# Reading a Nanobody Interface, One Replacement at a Time

The target is a DUF4258 domain-containing protein from a Deltaproteobacteria bacterium; the sequence may be only one domain of it.

Target sequence: MGAGQLVEINKRLEPDEATKVISDIVRHGGEIVLSRHCRNRMNERNLSMHDLLAVLLNGVVEGSPEYSKEHEQYRYKVTGQTIDSGKATAVTVILNHRSILIVTVY

The binder is a nanobody, a single antibody domain that meets its target mainly through three loops, CDR1, CDR2 and CDR3. Its residues are numbered sequentially along the chain, not by an antibody scheme.

Starting binder sequence: EVQLVESGGGLVQTGGSLRLSCTASGSISRFGFMGWYRQVPGTQYELVAGIYRSGLKLYEDSVKGRFTISRDNAKNTLYLQMNSLKPEDTGMYYCAGLNSNEEVESWGQGTQVTVSS

Computed backbone of the complex, before any changes:
Amino acid sequence: MGAGQLVEINKRLEPDEATKVISDIVRHGGEIVLSRHCRNRMNERNLSMHDLLAVLLNGVVEGSPEYSKEHEQYRYKVTGQTIDSGKATAVTVILNHRSILIVTVY
Amino acid sequence: EVQLVESGGGLVQTGGSLRLSCTASGSISRFGFMGWYRQVPGTQYELVAGIYRSGLKLYEDSVKGRFTISRDNAKNTLYLQMNSLKPEDTGMYYCAGLNSNEEVESWGQGTQVTVSS
């Protein structure tokens, strides 16, 4: 997906499309917002920001997106490898074409 | 070694704004990540906002939409624009520069932000 292409983020994206949108935001200097719950979960799992970035950059959206009434947008489960070859899932909301919110990790 | 000095803190009413500056004694492009951290006495340091060398920005959810991090490599300065301040934003704010291993290379002395109701 090119940097100049706009995606309609308020609709449900196919897993492949969501994967590309999320990784492009991270790769091209976008914004990541972390919830307090997500930070607590990362600490509980001993996951670093490098681990989270690895998942977001190289992971894939798995499963069906779930609509979140709280965020009025779909949640995408991005699963990928951590730095130490573990596995983690980041529950991600695309806020706009430049910004994502990480709701939680597991 | 690059020294970091914070400024711009102060006392402000709820709803007010402050702009924090972190001026480095040398090139900030050496840091893979720079961030603003805050501490309320008796608590651990909390990352408020950060910026990677690539320009990727990171925000804590509670400051989303109210705080904006930016940097000016030519001036070797990191900024935190803080709008719509709330009493919960009160704390000592520190600027830090980290290497690629997420280890702190430089840490400022801090600037106090106090938000009154």

No experiment informs what follows: the structures and the effects on binding are all computed predictions.

## The site and the starting contacts

The site combines a strand, E31 to L34 of the target, with a helical stretch, M49 to L53. Target residues V26, G29 and G30 lie beside the strand, and the positive residues R36 and R39 lie at another edge. The site is therefore largely greasy, with charge at its margins.

In the starting design, CDR2 covers much of this surface. The binder's L56 and L58 lie against hydrophobic target residues, while the backbones of K57 and Y59 pair with the target strand. E102, in CDR3, reaches H50 on the target. Each design below is compared with the incumbent, the best design so far.

## CDR2 over the strand and helix

The first design carries Y52F, in CDR2. Y52F is predicted to strengthen binding to the target, and it becomes the incumbent. Y52 rests against the target's L53; F52 touches M49 and H50 as well. The replacement removes a hydroxyl and keeps the aromatic ring, which plausibly suits a mostly greasy patch. Nearby, E102 also gains a hydrogen bond to the backbone of M49, although L56 loses its contact with G29.

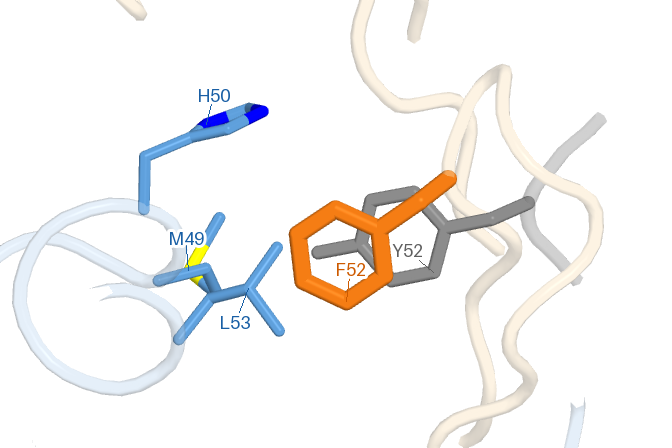
Close-up of Y52F, with the old side chain in gray, the new one in orange and target residues M49, H50 and L53 in blue. These views use one predicted model apiece and draw its polar contacts as dashes; the discussion ignores those that don't recur across predictions.

The next design makes two CDR2 replacements together, K57V and L58D. The pair appears to impair binding to the target severely, by prediction, and the incumbent stays. Before the change, the backbone of K57 pairs with that of I32, and L58 sits against L34. Afterwards the model gives no dependable placement, so the new contacts cannot be read. Placing a negative charge in L58's greasy surroundings is a likely problem, but the pair does not show how much each replacement contributes.

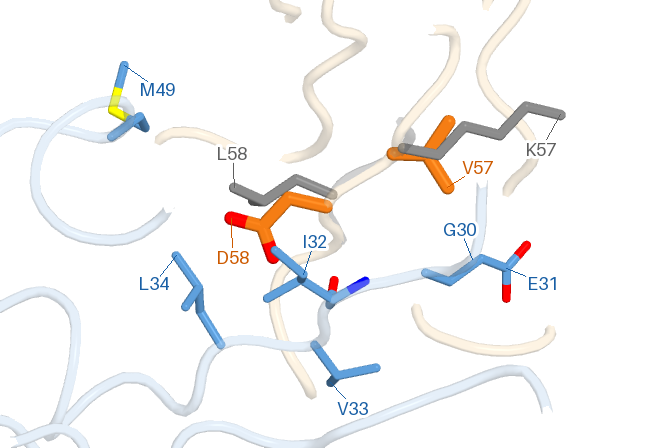
Close-up of K57V and L58D, laid onto the earlier design's pose, with target residues G30, E31, I32, V33, L34 and M49.

## CDR1 beside the helix, and CDR2 again

F33V shortens a CDR1 side chain. After F33V, the binder likely binds tighter, according to the prediction, and this design becomes the incumbent. F33 touches only M49 of the target, whereas V33 touches both M49 and H50. The smaller side chain may simply fit better here. A salt bridge also appears between the binder's E60 and the target's R39.

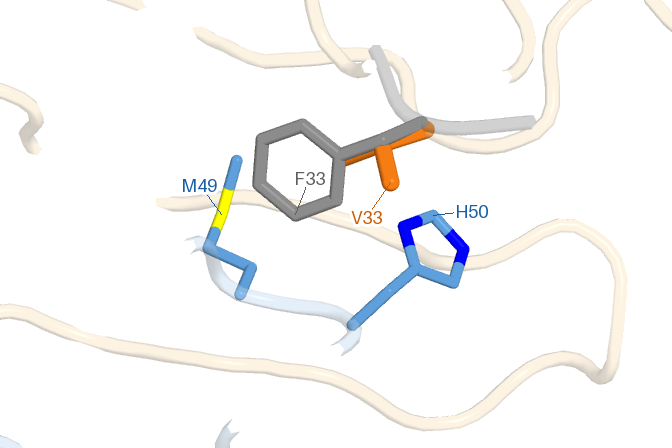
Close-up of F33V beside target residues M49 and H50.

L58I returns to the centre of CDR2. L58I leaves predicted binding to the target about unchanged, and the incumbent keeps L58. Leucine touches L34 and M49; isoleucine touches both and adds I32. The two side chains are similar in size and equally greasy, which fits the near-tie.

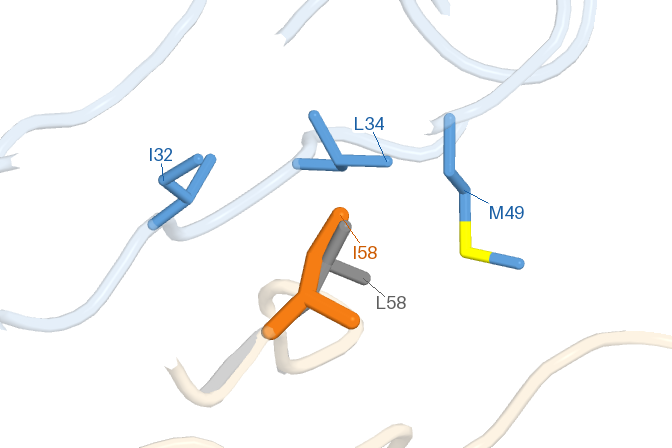
Close-up of L58I among target residues I32, L34 and M49.

## CDR3 at S48 to H50

E102F puts an aromatic ring in CDR3. In the prediction, E102F appears to impair binding to the target badly, and it is not carried forward. The side chain of E102 forms hydrogen bonds to H50 and to the backbones of M49 and H50. F102 has none of these, though it lies against M49, H50 and L53. F52 also loses its contacts with M49 and H50, and a salt bridge between the binder's E46 and the target's R36 disappears. The likely cost is polar bonding that a greasy ring cannot replace.

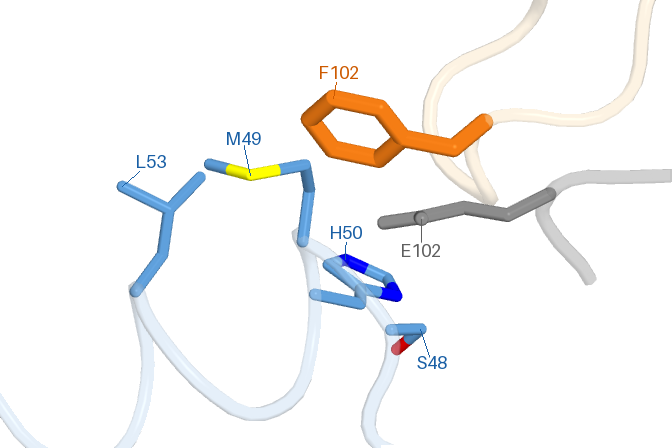
Close-up of E102F with target residues S48, M49, H50 and L53.

The next design joins S54F, in CDR2, to E102N, in CDR3. After S54F and E102N, the binder likely binds tighter in the model, and both replacements pass to the new incumbent. S54 has no steady contact with the target, while F54 lies against L53. N102 gives up the bonds of E102 but forms a hydrogen bond with S48 and touches I83. L47 gains M49 and L58 gains I32, while E46 loses its salt bridge with R36. An added greasy contact at L53 may help, but the two replacements cannot be credited separately.

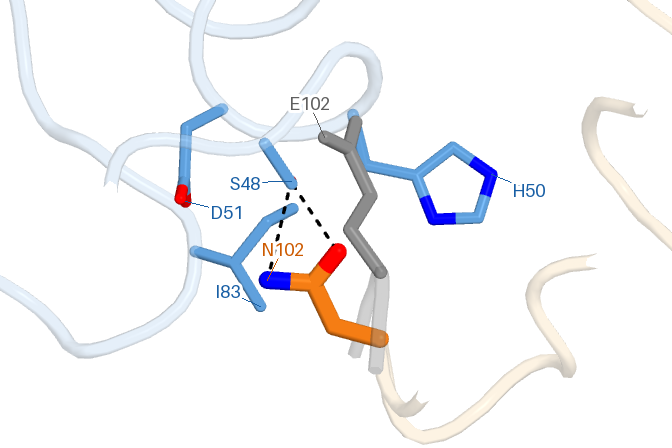
Close-up of E102N, with the old binder laid onto the new pose, beside target residues S48, H50, D51 and I83.

N99Q and N102L, both in CDR3, are tried together. The pair is predicted to weaken binding to the target greatly, so the incumbent stays. N99 comes only loosely near H50, while N102 holds S48 and touches I83. With the pair in place, the modelled pose is too uncertain to read. Leucine cannot form the side-chain hydrogen bond that asparagine makes, a plausible part of the loss, but this design does not separate the two replacements.

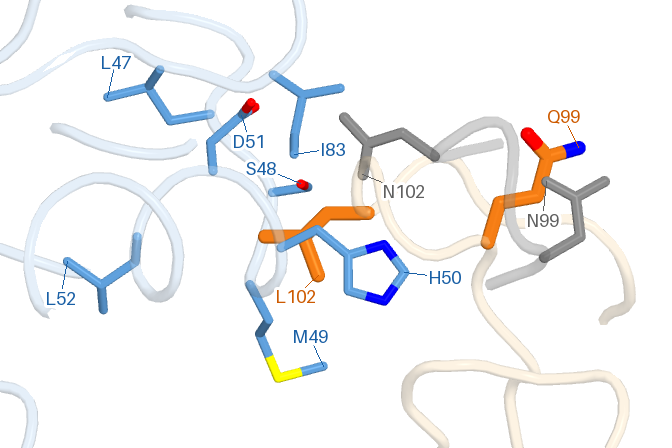
Close-up of N99Q and N102L, laid onto the earlier design's pose, with target residues L47, S48, M49, H50, D51, L52 and I83.

G32R, in CDR1, is paired with N102D, in CDR3. Together they appear to impair binding to the target severely, again by prediction, and neither is kept. R32, like G32, makes only slight contact with H50. D102 bonds to H50 and to the backbone of M49, and the backbone of S100 gains a bond to H50. Against these gains, V33 loses both M49 and H50, and E46 loses R39. The lost CDR1 contacts may matter, but the design cannot say which replacement causes them.

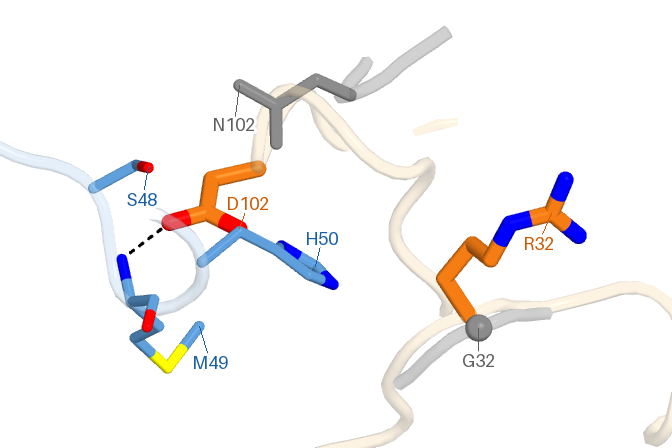
Close-up of G32R and N102D, with the old binder laid onto the new pose, beside target residues S48, M49 and H50.

## The greasy core of CDR2

L56Y enlarges a CDR2 side chain. After L56Y, the binder likely binds far more loosely, as the model has it, and L56 stays. L56 lies against V26, G30 and I32 of the target. No trustworthy pose emerges for Y56. Tyrosine is bulkier and carries a polar hydroxyl, so it may not fit where leucine does.

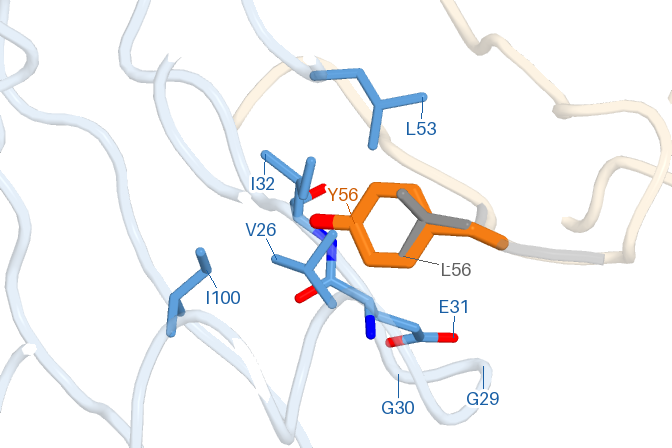
Close-up of L56Y, laid onto the earlier design's pose, with target residues V26, G29, G30, E31, I32, L53 and I100.

F52L and K57G are made together in the same loop. The pair is predicted to weaken binding to the target greatly, and the incumbent is unchanged. F52 spans M49, H50 and L53, and the backbone of K57 pairs with that of I32; the new arrangement cannot be modelled with confidence. Losing the aromatic ring and adding a flexible glycine could each do harm, and the pair leaves their shares unknown.

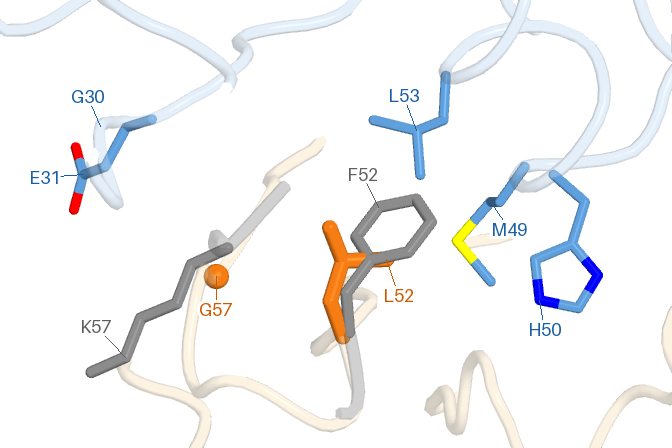
Close-up of F52L and K57G, laid onto the earlier design's pose, with target residues G30, E31, M49, H50 and L53.

## Positions 102 and 58 compared

N102K places a positive charge in CDR3. In the prediction, N102K appears to have almost no effect on binding to the target, and the incumbent keeps N102. The bond to S48 and the contact with I83 give way to salt bridges with D51 and D84, while F52 loses H50. The new charge pairing may roughly offset what is lost.

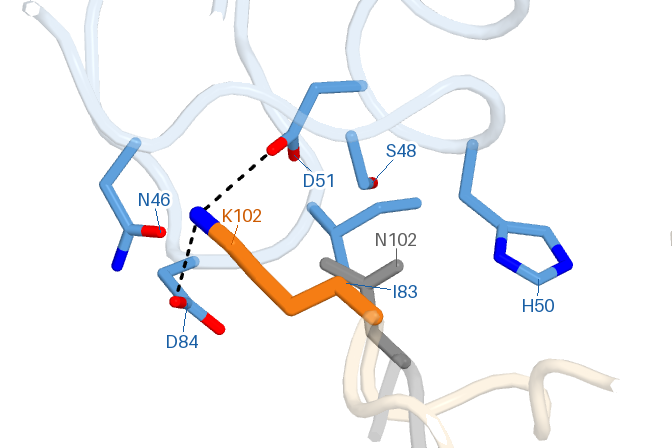
Close-up of N102K near target residues N46, S48, H50, D51, I83 and D84.

L58R brings a positive charge to the middle of CDR2. After L58R, the binder likely binds much more loosely, by computation, and L58 remains. In the incumbent, L58 touches I32, L34 and M49. R58 yields no pose worth interpreting, but a long, charged side chain is a poor match for those greasy neighbours.

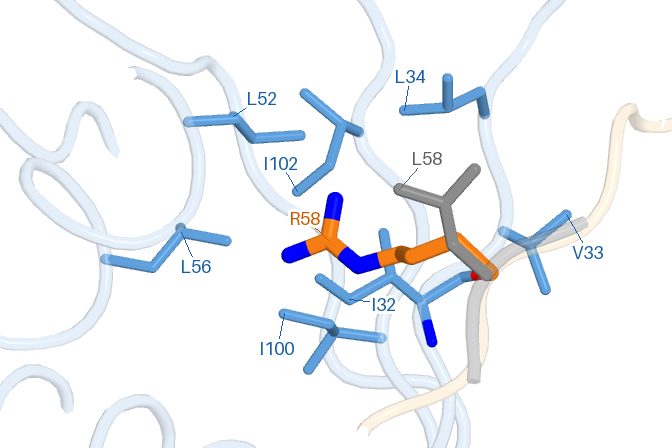
Close-up of L58R, laid onto the earlier design's pose, with target residues I32, V33, L34, L52, L56, I100 and I102.

N102L now stands alone. N102L is predicted to weaken binding to the target greatly, and it is set aside. L102 touches M49 but loses the bond to S48 and the contact with I83. V33 also loses M49 and H50, and L47 loses R39. The loss of polar bonding is a reasonable explanation, and this design shows that leucine at position 102 is predicted to be harmful without any change at N99.

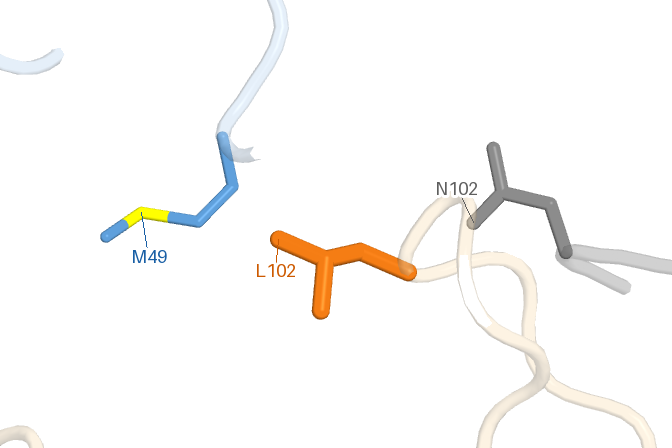
Close-up of N102L, with the old binder laid onto the new pose, beside target residue M49.

L58G strips the side chain from position 58. L58G appears to impair binding to the target severely in the model, so L58 stays. Glycine has nothing with which to fill the space beside I32, L34 and M49, a likely reason for the loss, though the pose itself is unreliable.

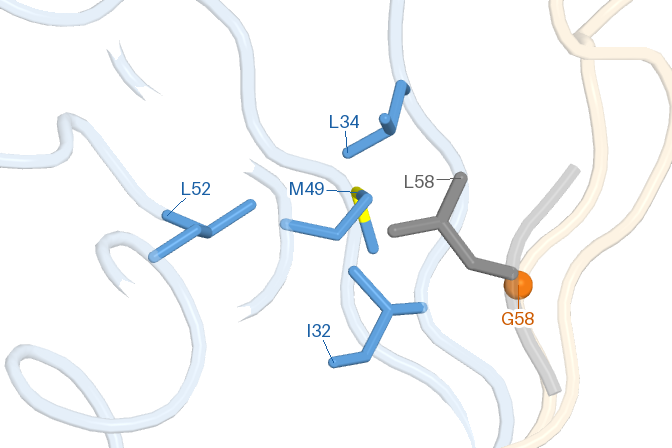
Close-up of L58G with target residues I32, L34, M49 and L52.

L58W goes the other way, to a large aromatic side chain. After L58W, the binder likely binds far more loosely, on the computed evidence, and the incumbent holds. Tryptophan is greasy enough for these neighbours but much larger than leucine, so size is the probable difficulty. Its contacts cannot be resolved.

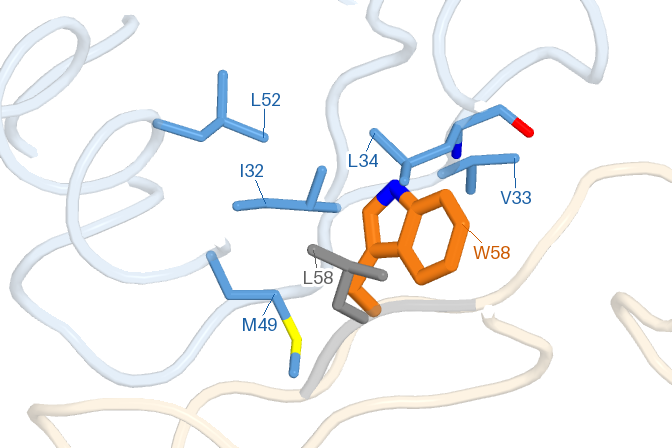
Close-up of L58W, laid onto the earlier design's pose, with target residues I32, V33, L34, M49 and L52.

## CDR1 revisited

V33F restores the starting residue within the present incumbent. V33F is predicted to weaken binding to the target greatly, and V33 is retained. F33 keeps M49 but loses H50. Elsewhere, N102 loses its bond to S48, and both L47 and E60 lose R39, although E46 regains a salt bridge with R36. As before, the smaller valine seems the better fit.

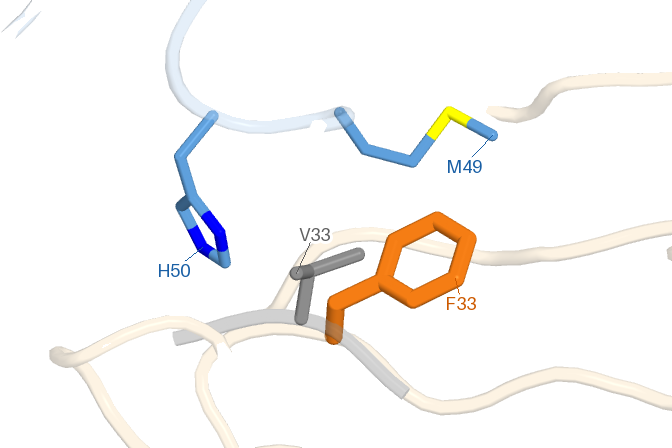
Close-up of V33F beside target residues M49 and H50.

## The final design

The best design overall carries F33V, Y52F, S54F and E102N, and its predicted binding is far stronger than that of the starting design.

Final binder sequence: EVQLVESGGGLVQTGGSLRLSCTASGSISRFGVMGWYRQVPGTQYELVAGIFRFGLKLYEDSVKGRFTISRDNAKNTLYLQMNSLKPEDTGMYYCAGLNSNNEVESWGQGTQVTVSS

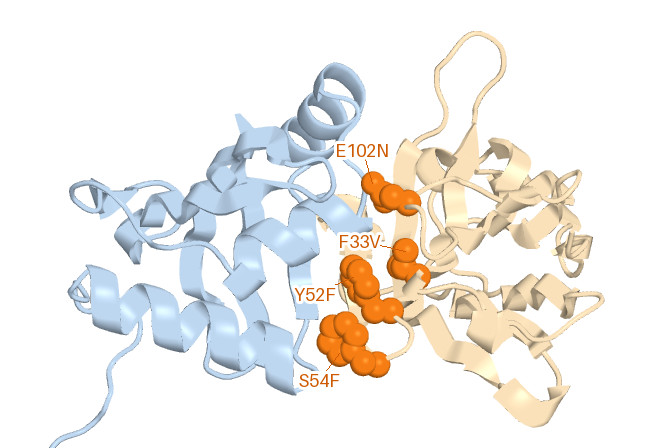
The whole final complex, with the target in pale blue, the binder in pale orange and the side chains that differ from the start as orange spheres.

## What this target wants from a binder

The predictions favor a greasy CDR2 centred on position 58. Leucine and isoleucine serve about equally there, while arginine, glycine and tryptophan each fail alone; aspartate fails too, but only alongside K57V. The position calls for a medium-sized, uncharged, greasy side chain. Position 56 favors leucine over tyrosine against V26, G30 and I32.

Position 52 favors phenylalanine over tyrosine. Leucine there is tested only with K57G, so its own effect remains open. Phenylalanine at position 54 gains contact with L53, but its benefit is not separated from that of E102N. Position 33 favors valine over phenylalanine in both comparisons.

Position 102 favors a side chain that can bond with polar or charged partners. Asparagine and lysine rank about equally, while phenylalanine and leucine are each predicted to be costly. Aspartate remains unresolved because it appears only with G32R.

K57 and Y59 pair with the target strand through their backbones, as does D61, and the predictions give no reason to disturb them; both changes at K57 come with a second replacement, so its side chain is not judged alone. At the edges, E46 and E60 answer the positive R36 and R39, and K64 answers E31. These framework residues are never varied here, so keeping them is a cautious choice rather than a tested rule.